Binding a helical face of a streptococcal DUF4298 protein

The site on this DUF4298 domain-containing protein from Streptococcus poses a problem of mixed chemistry. Its helical surface interleaves glutamates, arginines and amides with hydrophobic side chains, so a binder has to cover nonpolar patches while accommodating charges of both signs. The binder here is an antibody Fv. All structures and effects are predicted, and none is measured.

Target sequence: MSQETEHITQMEKQLTQQLMWLNVMEQQVRLGFEQLTRAEELFAYYGSQQWREHLALDEAGKLPSGLKRGVLSEDGIYNALLDYKELAEDLIALGQQMQEVLAKTADHA

Starting design: VH: EVQLQQSGPELVRPGASMKISCKASGYTFTSFNMNWVKQSHGKNLEWIGLIITYPGRASYNQKFKGKATLTVDKSSSTAYMELLSLTSEDSAVYYCARRSDESLTGFGFTYWGQGTTLTVSS VL: QAVVTQESALTTSPGETVTLTCRSSTGAVATANFPNWVQEKPDHLFTGLIGGTSNRAPGVPARFSGSLIGDKAALTITGAQTEDEAIYFCALYINRNWVFGGGTKLTVL

Folding the sequences together gives this model.
């Protein structure tokens, strides 16, 4: 097997992996934009007057026993907010690094 | 109840432009992207594009770049598609469509508008 | 450009199991193509059944299931009903585009 054949095979494998990754990430980015409104609503709810009123109902035992209410826990929404912030920073960093790859490899003129 | 109510049928001359509306109700408009689909010959479906309803950014099928323009009016929960430089090949039924909220991996075409028939007559 | 191919027509009877398939000209259908199945009934009544290979939309009867079989996406109707008579389209996400198949006309009885 020639060095040329080995290099072509390696590049073909990398092309295949890139196309699969791009396909998944493009859909996740589109879905991510849909999350902006949901995130605004959830994070605005945390610590709001309504949230405190709901927490008071829970503390008074006035909520159905089977109700899922992790949003009323001390740190449920707060931990999601921290994770959201970390992800936003990571996405910005990844986007910048992808642009650096394009700049390093681009030679159009 | 998710509902997508489209504007009514249109008869237009070649070379004109026209705009189809898709009014959404029963959900938070900015929490879901909106797809547009063309149906020719009563059977063939083609994806035209997607509008990201917040902040209002569109992505298009290559075949429809320059033909279609996707926009939104968030205050009225309405998506729009404008078709330009109409020819007889643009005669079709056009749909808006939204994905379900059932799975974060369930992209696609769950809820559809009733369709808007466009006839381009010479 | 990618072509997505479906059976033109299939016939089944009430109570029978029928499987519709969806093939891509670009290669084996994978989860990264996010196979979707959509039903069209008379007067342009469209309803999404399945997204992301196997995820059933709300209110879709359990007799509808989605899968990958070999190199194809598949929609299986287990115990077909007369009201399942319709045209069924698949859609695959390929190269930043959704590509629809030509549709399968399913006749029940």
């Amino acid at each position: 097997m020639s060095q040329e054949t080995e290099h072509i095979t390696q590049m073909e494998k990398q092309l295949t992996q890139q196309l699969m990754w791009l396909n998944v990430m493009e859909q996740q980015v589109r879905l991510g934009f849909e999350q902006l409104t949901r995130a605004e609503e959830l994070f605005a709810y945390y610590g709001s007057q309504q949230w405190r009123e709901h927490l008071a109902l829970d503390e008074a035992g006035k909520l159905p026993s089977g109700l899922k209410r992790g949003v009323l826990s001390e740190d449920g929404i707060y931990n999601a907010l921290l994770d959201y912030k970390e992800l936003a920073e990571d996405l910005i960093a990844l986007g910048q690094q992808m642009q650096e790859v394009l700049a390093k490899t681009a030679d159009h003129a | 109840e998710v509902q997508l109510q489209q504007s009514g049928p249109e008869l237009v001359r070649p070379g004109a432009s026209m705009k189809i509306s898709c009014k959404a109700s029963g959900y938070t408009f900015t929490s879901f992207n909106m797809n547009w689909v063309k149906q020719s010959h009563g059977k063939n479906l083609e994806w035209i594009g997607l509008i990201i309803t917040y902040p209002g950014r569109a992505s298009y099928n290559q075949k429809f770049k320059g033909k279609a323009t996707l926009t939104v009016d968030k205050s009225s929960s309405t998506a729009y598609m404008e078709l330009l430089s109409l020819t007889s090949e643009d005669s079709a039924v056009y749909y808006c469509a939204r994905r379900s909220d059932e799975s974060l991996t369930g992209f696609g075409f769950t809820y559809w508008g009733q369709g808007t028939t466009l006839t381009v007559s010479s | 450009q990618a072509v997505v191919t479906q059976e033109s027509a299939l016939t089944t009877s009430p109570g029978e199991t029928v499987t519709l398939t969806c093939r891509s000209s670009t290669g084996a259908v994978a989860t990264a193509n996010f196979p979707n199945w959509v039903q069209e009934k008379p007067d342009h009544l469209f309803t999404g059944l399945i997204g992301g290979t196997s995820n059933r939309a709300p209110g879709v009867p359990a007799r509808f299931s989605g899968s990958l079989i070999g190199d194809k996406a598949a929609l299986t109707i287990t115990g077909a009903q007369t009201e399942d008579e319709a045209i069924y389209f698949c859609a695959l996400y390929i190269n930043r585009n959704w590509v629809f198949g030509g549709g399968t006309k399913l006749t029940v009885l």

Numbering is sequential along each chain, not by an antibody scheme. Binder residues are marked VH or VL, and unmarked residues belong to the target. Initially, the VL loops cover Asn23 to Arg30, and the VH loops reach from Gln27 to Arg38.

The first design combines VH Ser31Asp in CDR-H1 with VH Phe107Tyr in CDR-H3, and its predicted affinity is compromised. VH Ser31 lies against Arg38 and hydrogen-bonds to it through the backbone, while VH Phe107 rests on Gln27. Both replacements are more polar, but the variant cannot be placed reliably on the target, so neither can be singled out. The starting design stays.

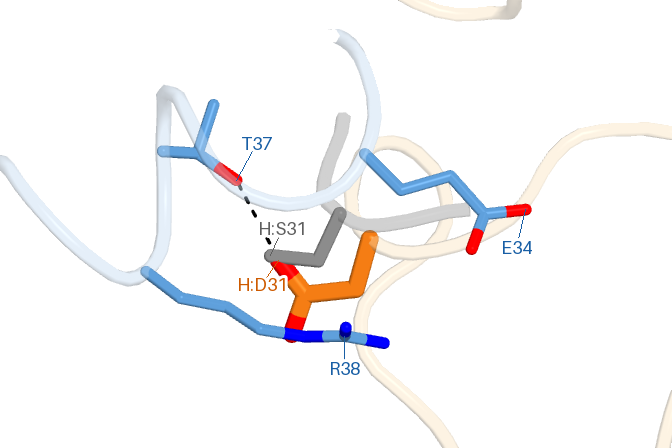
VH Ser31Asp is shown with Glu34, Thr37 and Arg38, with the old side chain gray, the new one orange and target residues blue. These views use one predicted model apiece and draw its polar contacts as dashes; some don't hold up in repeat predictions, and the text doesn't count them.

Following VH Phe32His and VH Leu50Tyr, predicted affinity turns out lower. The original residues cover the two arginines, VH Phe32 at Arg38 and VH Leu50, in CDR-H2, at Arg30. One swap adds polarity and the other bulk, but the binding geometry becomes too uncertain to say which matters. Both are dropped.

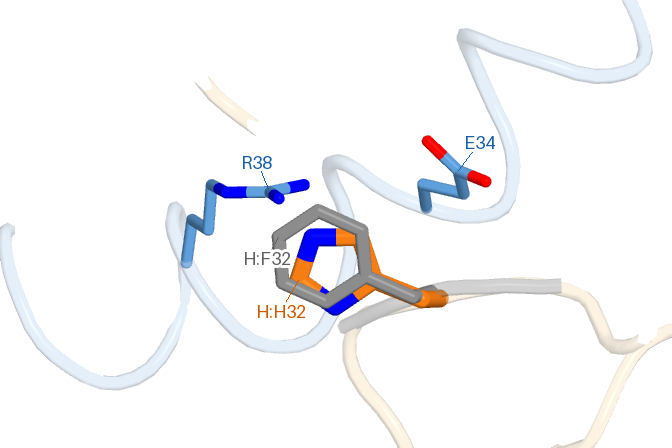
VH Phe32His, laid onto the earlier design's pose, appears with Glu34 and Arg38.

VL Phe34Glu, in CDR-L1, is predicted to be affinity-lowering. The phenyl ring lies across Val24 and Gln27, and the variant has no dependable placement. A carboxylate is probably a poor cover for valine, since it would shed water without gaining a charged partner. VL Phe34 stays.

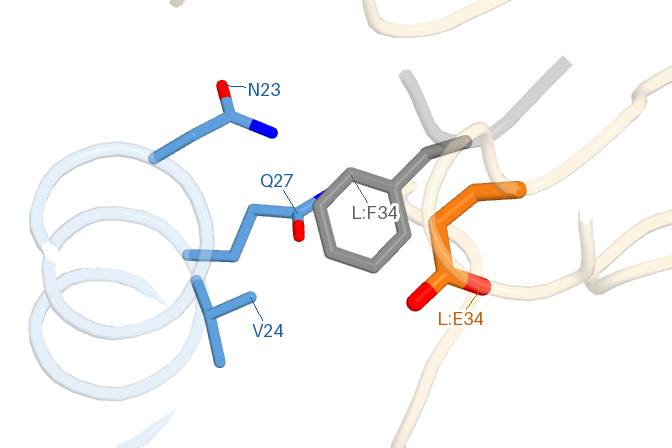
VL Phe34Glu is shown with Asn23, Val24 and Gln27.

Relative to the starting design, VH Ser31Tyr makes the predicted interaction stronger. Tyrosine keeps the backbone hydrogen bond to Arg38, spreads over Thr37, Arg38 and Glu41, and hydrogen-bonds to Glu41. That longer reach apparently outweighs the loss of hydrogen bonds from the VH Thr30 backbone to Thr37 and from the VH Asn33 side chain to Glu34. This becomes the best design so far.

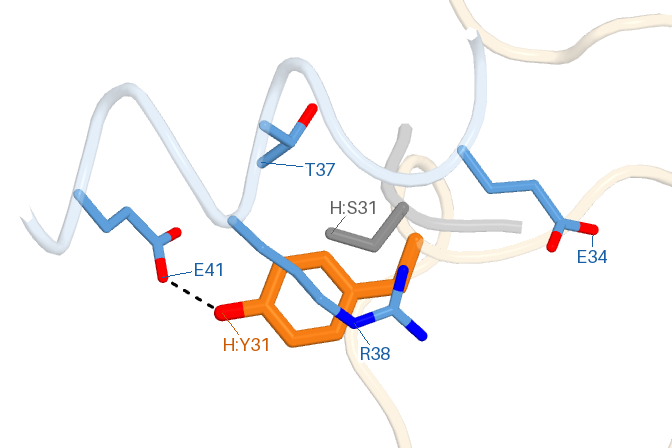
VH Ser31Tyr is shown with Glu34, Thr37, Arg38 and Glu41.

VL Ile94Phe modifies CDR-L3, and predicted affinity rises. Isoleucine has no persistent contact with the target, and phenylalanine only grazes Asn23. Nearby, however, VL Arg96 gains a backbone hydrogen bond to Arg30, so the ring may act by influencing how the loop sits. The swap is carried forward.

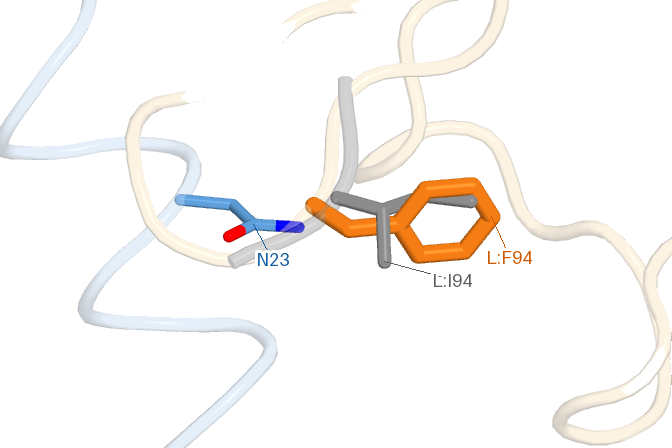
VL Ile94Phe is shown beside Asn23.

With VL Phe94Gln, predicted affinity is compromised. The light touch on Asn23 disappears, along with the backbone bond from VL Arg96 to Arg30. That bond accompanies phenylalanine but neither isoleucine nor glutamine, which supports an indirect role for the ring. VL Phe94 is retained.

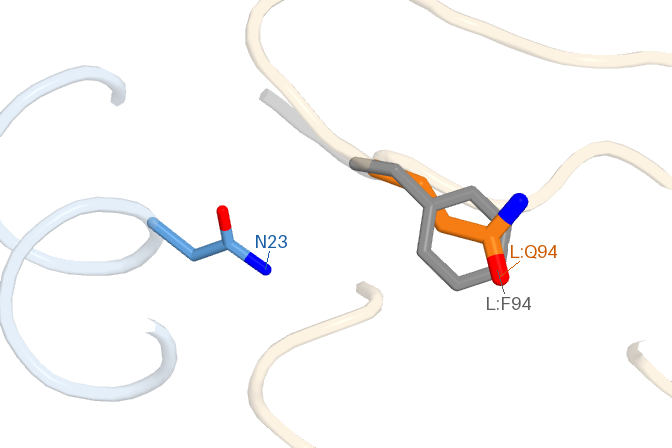
VL Phe94Gln is shown beside Asn23.

Predicted affinity following VH Asn33Gly is essentially unchanged. Glycine preserves the backbone hydrogen bond to Glu34, but gives up the side chain that leans on Glu34 and bonds to the Arg30 backbone. VH Pro55 also leaves Phe33, and VH Ser59 loses its hydrogen bond to Arg30. The contacts do not explain why these losses cost so little, and the swap is not adopted.

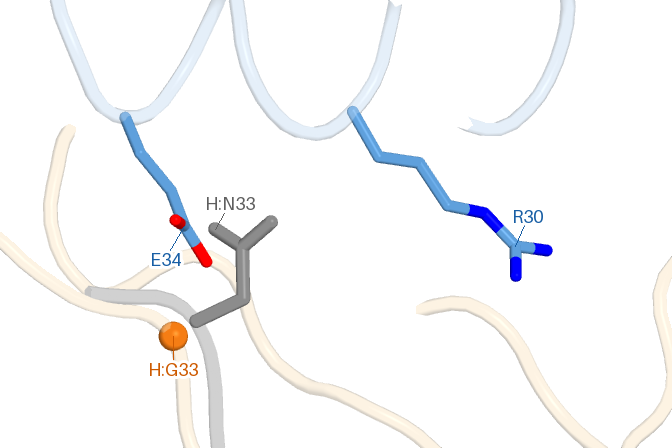
VH Asn33Gly is shown with Arg30 and Glu34.

The pair VH Ile52Leu and VL Tyr93Phe is predicted to be affinity-enhancing. In CDR-H2, leucine sits against Phe33 as isoleucine does. In CDR-L3, removing the hydroxyl forfeits hydrogen bonds to Glu26 and Arg30, but the ring now lies against both, as well as Asn23 and Gln27, and the backbone bond to Asn23 survives. VH Arg99 also settles against Glu34. The hydroxyl seems dispensable, though the credit cannot be divided between the swaps. Both enter the best design so far.

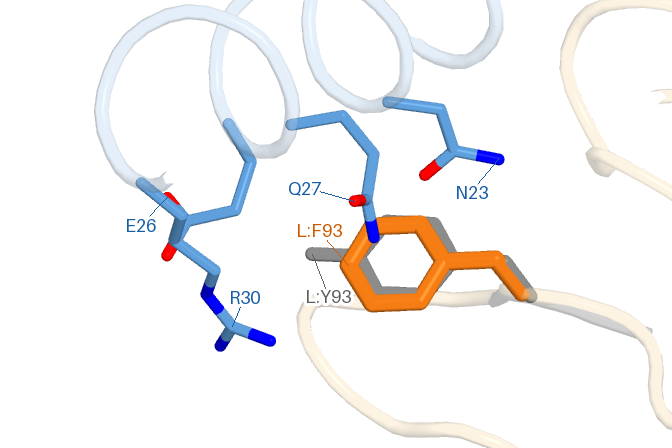
VL Tyr93Phe is shown with Asn23, Glu26, Gln27 and Arg30.

Relative to the best design so far, VL Arg96Lys makes the modelled interaction neither stronger nor weaker. Lysine still rests on Glu26 and keeps the backbone bond to Arg30. It loses the salt bridge to Glu26 but also the close approach to the positive charge of Arg30, and these effects may cancel. Elsewhere, VH Tyr54 gains contact with Thr37 and VH Arg99 eases away from Glu34. VL Arg96 stays.

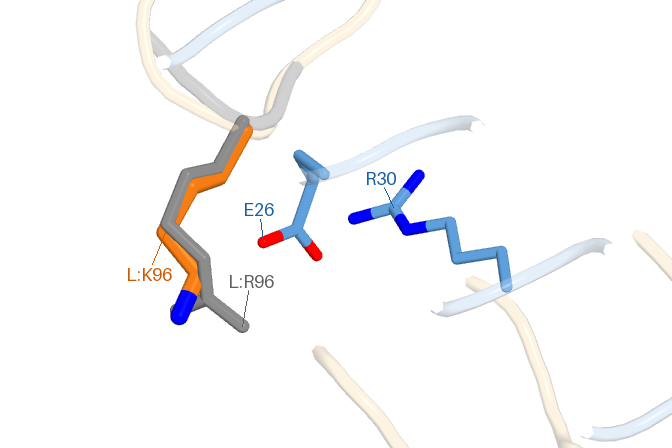
VL Arg96Lys is shown with Glu26 and Arg30.

VH Phe32Val and VL Trp98Asp enter together, and predicted affinity rises. VH Phe32 by now lies against Glu34, a contact the smaller valine maintains. VL Trp98 only brushes Gln27 and Arg30, and aspartate makes no lasting contact. Around them, VH Leu52 reaches Arg30 and VH Tyr54 reaches Thr37, while VH Arg99 gives up packing against Leu31 and Glu34 and moves away from the like charge of Arg38. Removing bulk may let the loops settle better, but neither swap is isolated. Both are carried forward.

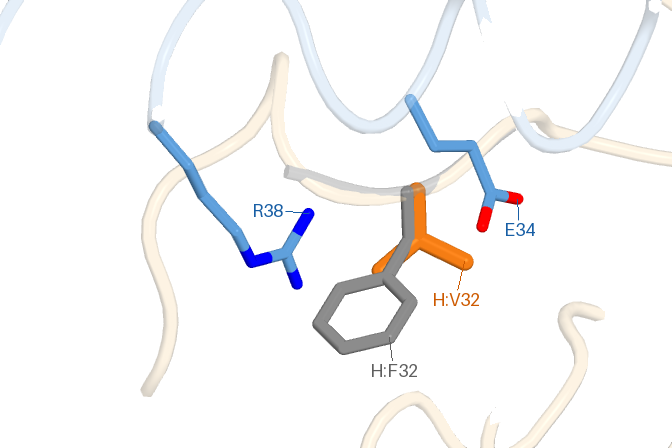
VH Phe32Val is shown with Glu34 and Arg38.

For VH Tyr54Gln with VL Phe93His, predicted affinity is compromised. VH Tyr54, in CDR-H2, spans Leu36, Thr37 and Glu40 and hydrogen-bonds to Glu40, whereas glutamine keeps only Leu36. Histidine bonds to Glu26 and still has its backbone bond to Asn23, but rests only on Gln27. New hydrogen bonds from VH Ser59 to Arg30, and from the VL Asn95 and VL Arg96 backbones to Asn23 and Glu26, apparently cannot replace the lost coverage. Either swap could be responsible, and neither is kept.

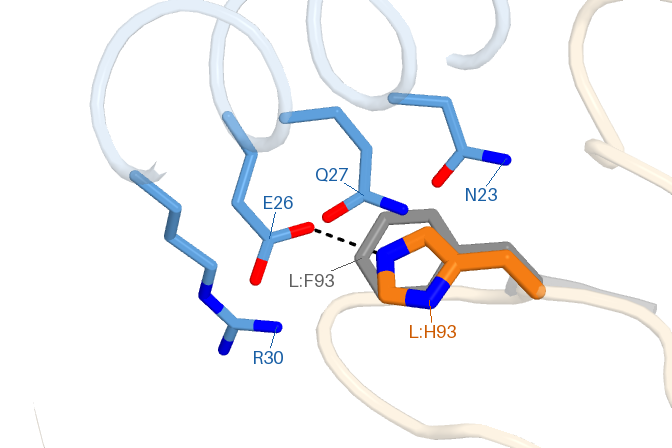
VL Phe93His is shown with Asn23, Glu26, Gln27 and Arg30.

Following VL Phe93Thr alone, predicted affinity turns out far lower. Threonine keeps just the backbone bond to Asn23, leaving none of the ring's packing, and VL Arg96 loses its salt bridge to Glu26. The neighboring hydrogen bonds seen in the previous design reappear without rescuing it. A short side chain seems unable to fill this space, so VL Phe93 stays.

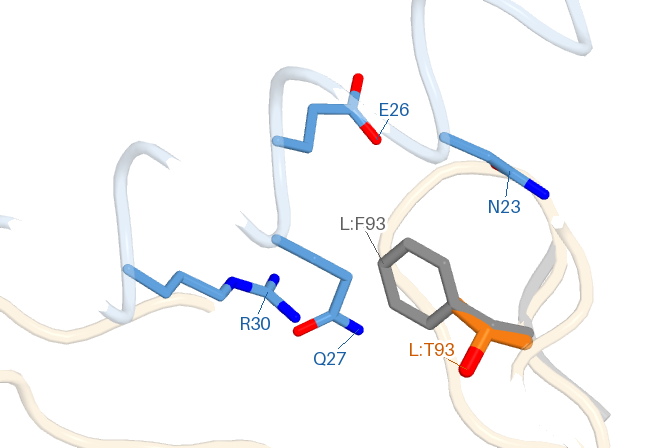
VL Phe93Thr is shown with Asn23, Glu26, Gln27 and Arg30.

VH Thr28Ile, in CDR-H1, is predicted to be affinity-preserving. Threonine skims Thr37, and isoleucine skims Glu41 instead. The position is probably too peripheral for added hydrophobicity to count, and the swap is left out.

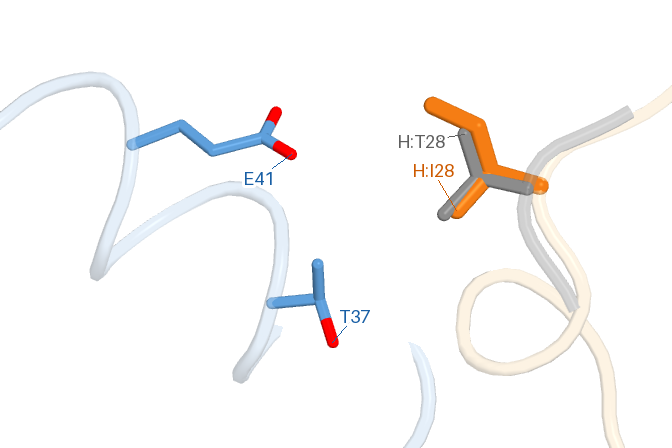
VH Thr28Ile is shown with Thr37 and Glu41.

Relative to the best design so far, VL Phe93Glu makes the predicted interaction much weaker. Glutamate forms a salt bridge with Arg30 and hydrogen-bonds to Gln27, but it sits close to the negative Glu26 and retains packing only against Gln27. The salt bridge from VL Arg96 to Glu26 breaks, and VH Arg99 replaces VH Leu104 against Leu31. Between opposite charges, a broad neutral ring appears to serve better than a group that attracts one and repels the other. The swap is discarded.

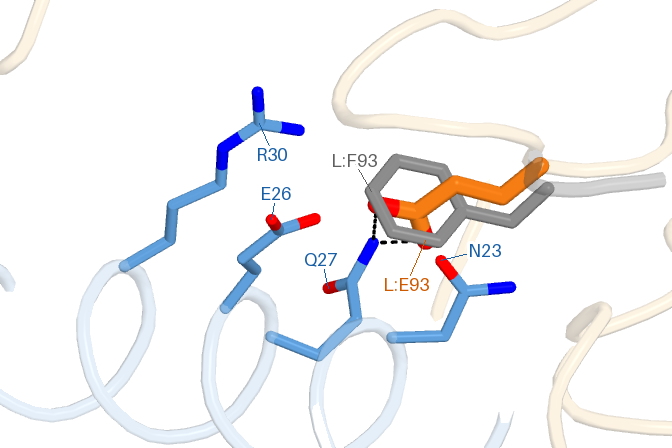
VL Phe93Glu is shown with Asn23, Glu26, Gln27 and Arg30.

VH Leu50Ala shortens a CDR-H2 side chain, and predicted affinity falls sharply. Leucine lies against Arg30, which alanine hardly reaches. The losses spread, as VH Tyr54 stops resting on Thr37 and Glu40 and VH Leu104 leaves Leu31. This suggests that VH Leu50 helps seat the whole VH surface, and it is retained.

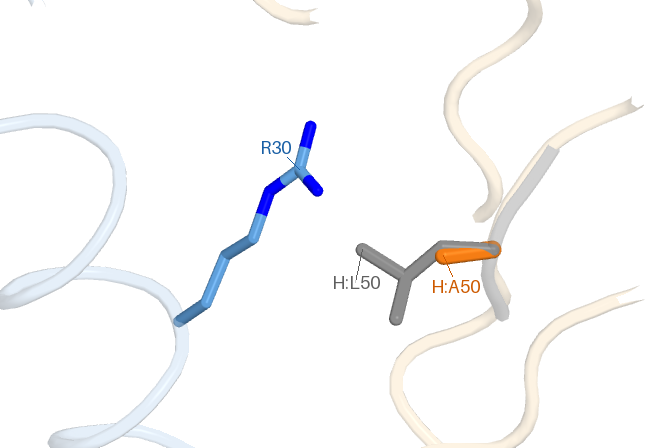
VH Leu50Ala is shown beside Arg30.

With VH Leu50Asp and VH Asp101Gln, predicted affinity is severely compromised. The first replaces the nonpolar cover on Arg30 with a short charged group, and the second removes the CDR-H3 charge that pairs with Arg38. No trustworthy binding geometry emerges. Losing leucine could be enough, given the alanine result, so the value of the salt bridge remains unresolved. Both swaps are dropped.

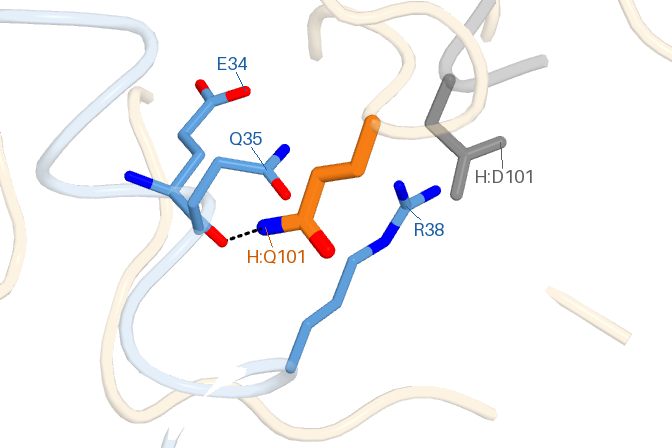
VH Asp101Gln is shown with Glu34, Gln35 and Arg38.

Predicted affinity following VH Leu104Met, in CDR-H3, is about the same. Both side chains rest on Leu31, which seems to accept either hydrophobic partner. VH Leu104 stays.

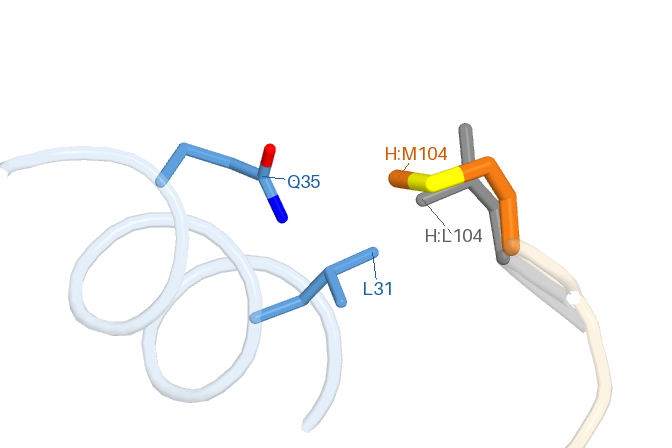
VH Leu104Met is shown with Leu31 and Gln35.

The best design overall carries VH Ser31Tyr, VH Phe32Val and VH Ile52Leu, with VL Tyr93Phe, VL Ile94Phe and VL Trp98Asp. It is predicted to bind far better than the starting design, and its interface is modelled with confidence.

Final design: VH: EVQLQQSGPELVRPGASMKISCKASGYTFTYVNMNWVKQSHGKNLEWIGLILTYPGRASYNQKFKGKATLTVDKSSSTAYMELLSLTSEDSAVYYCARRSDESLTGFGFTYWGQGTTLTVSS VL: QAVVTQESALTTSPGETVTLTCRSSTGAVATANFPNWVQEKPDHLFTGLIGGTSNRAPGVPARFSGSLIGDKAALTITGAQTEDEAIYFCALFFNRNDVFGGGTKLTVL

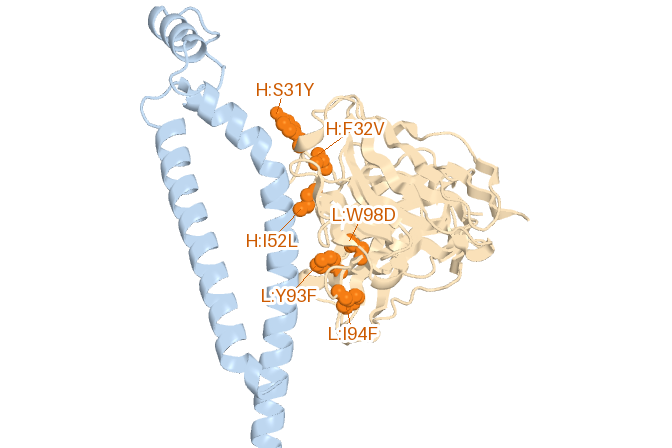
The whole final complex shows the target in pale blue and the binder in pale orange, with side chains that differ from the start as orange spheres.

For this target, the predictions favor broad, uncharged side chains laid across the helical face, even over its charged residues. The clearest cases are phenylalanine at VL 93, covering Asn23, Glu26, Gln27 and Arg30, leucine at VH 50 against Arg30, and tyrosine at VH 31, reaching from Thr37 to Glu41. They also favor phenylalanine at VL 34 over Val24 and Gln27, and at VL 94, where it may support the loop. VH Leu52 on Phe33, VH Tyr54 near Glu40, and the salt bridges from VH Arg99 to Glu34 and VH Asp101 to Arg38 add to the modelled interface, although their separate contributions are untested.

There is latitude at VH 28 and VH 33, for methionine at VH 104, and for lysine at VL 96. The predictions argue against shrinking VL 93 or VH 50, placing glutamate at VL 34 or VL 93, and giving up broad packing for an isolated hydrogen bond or salt bridge.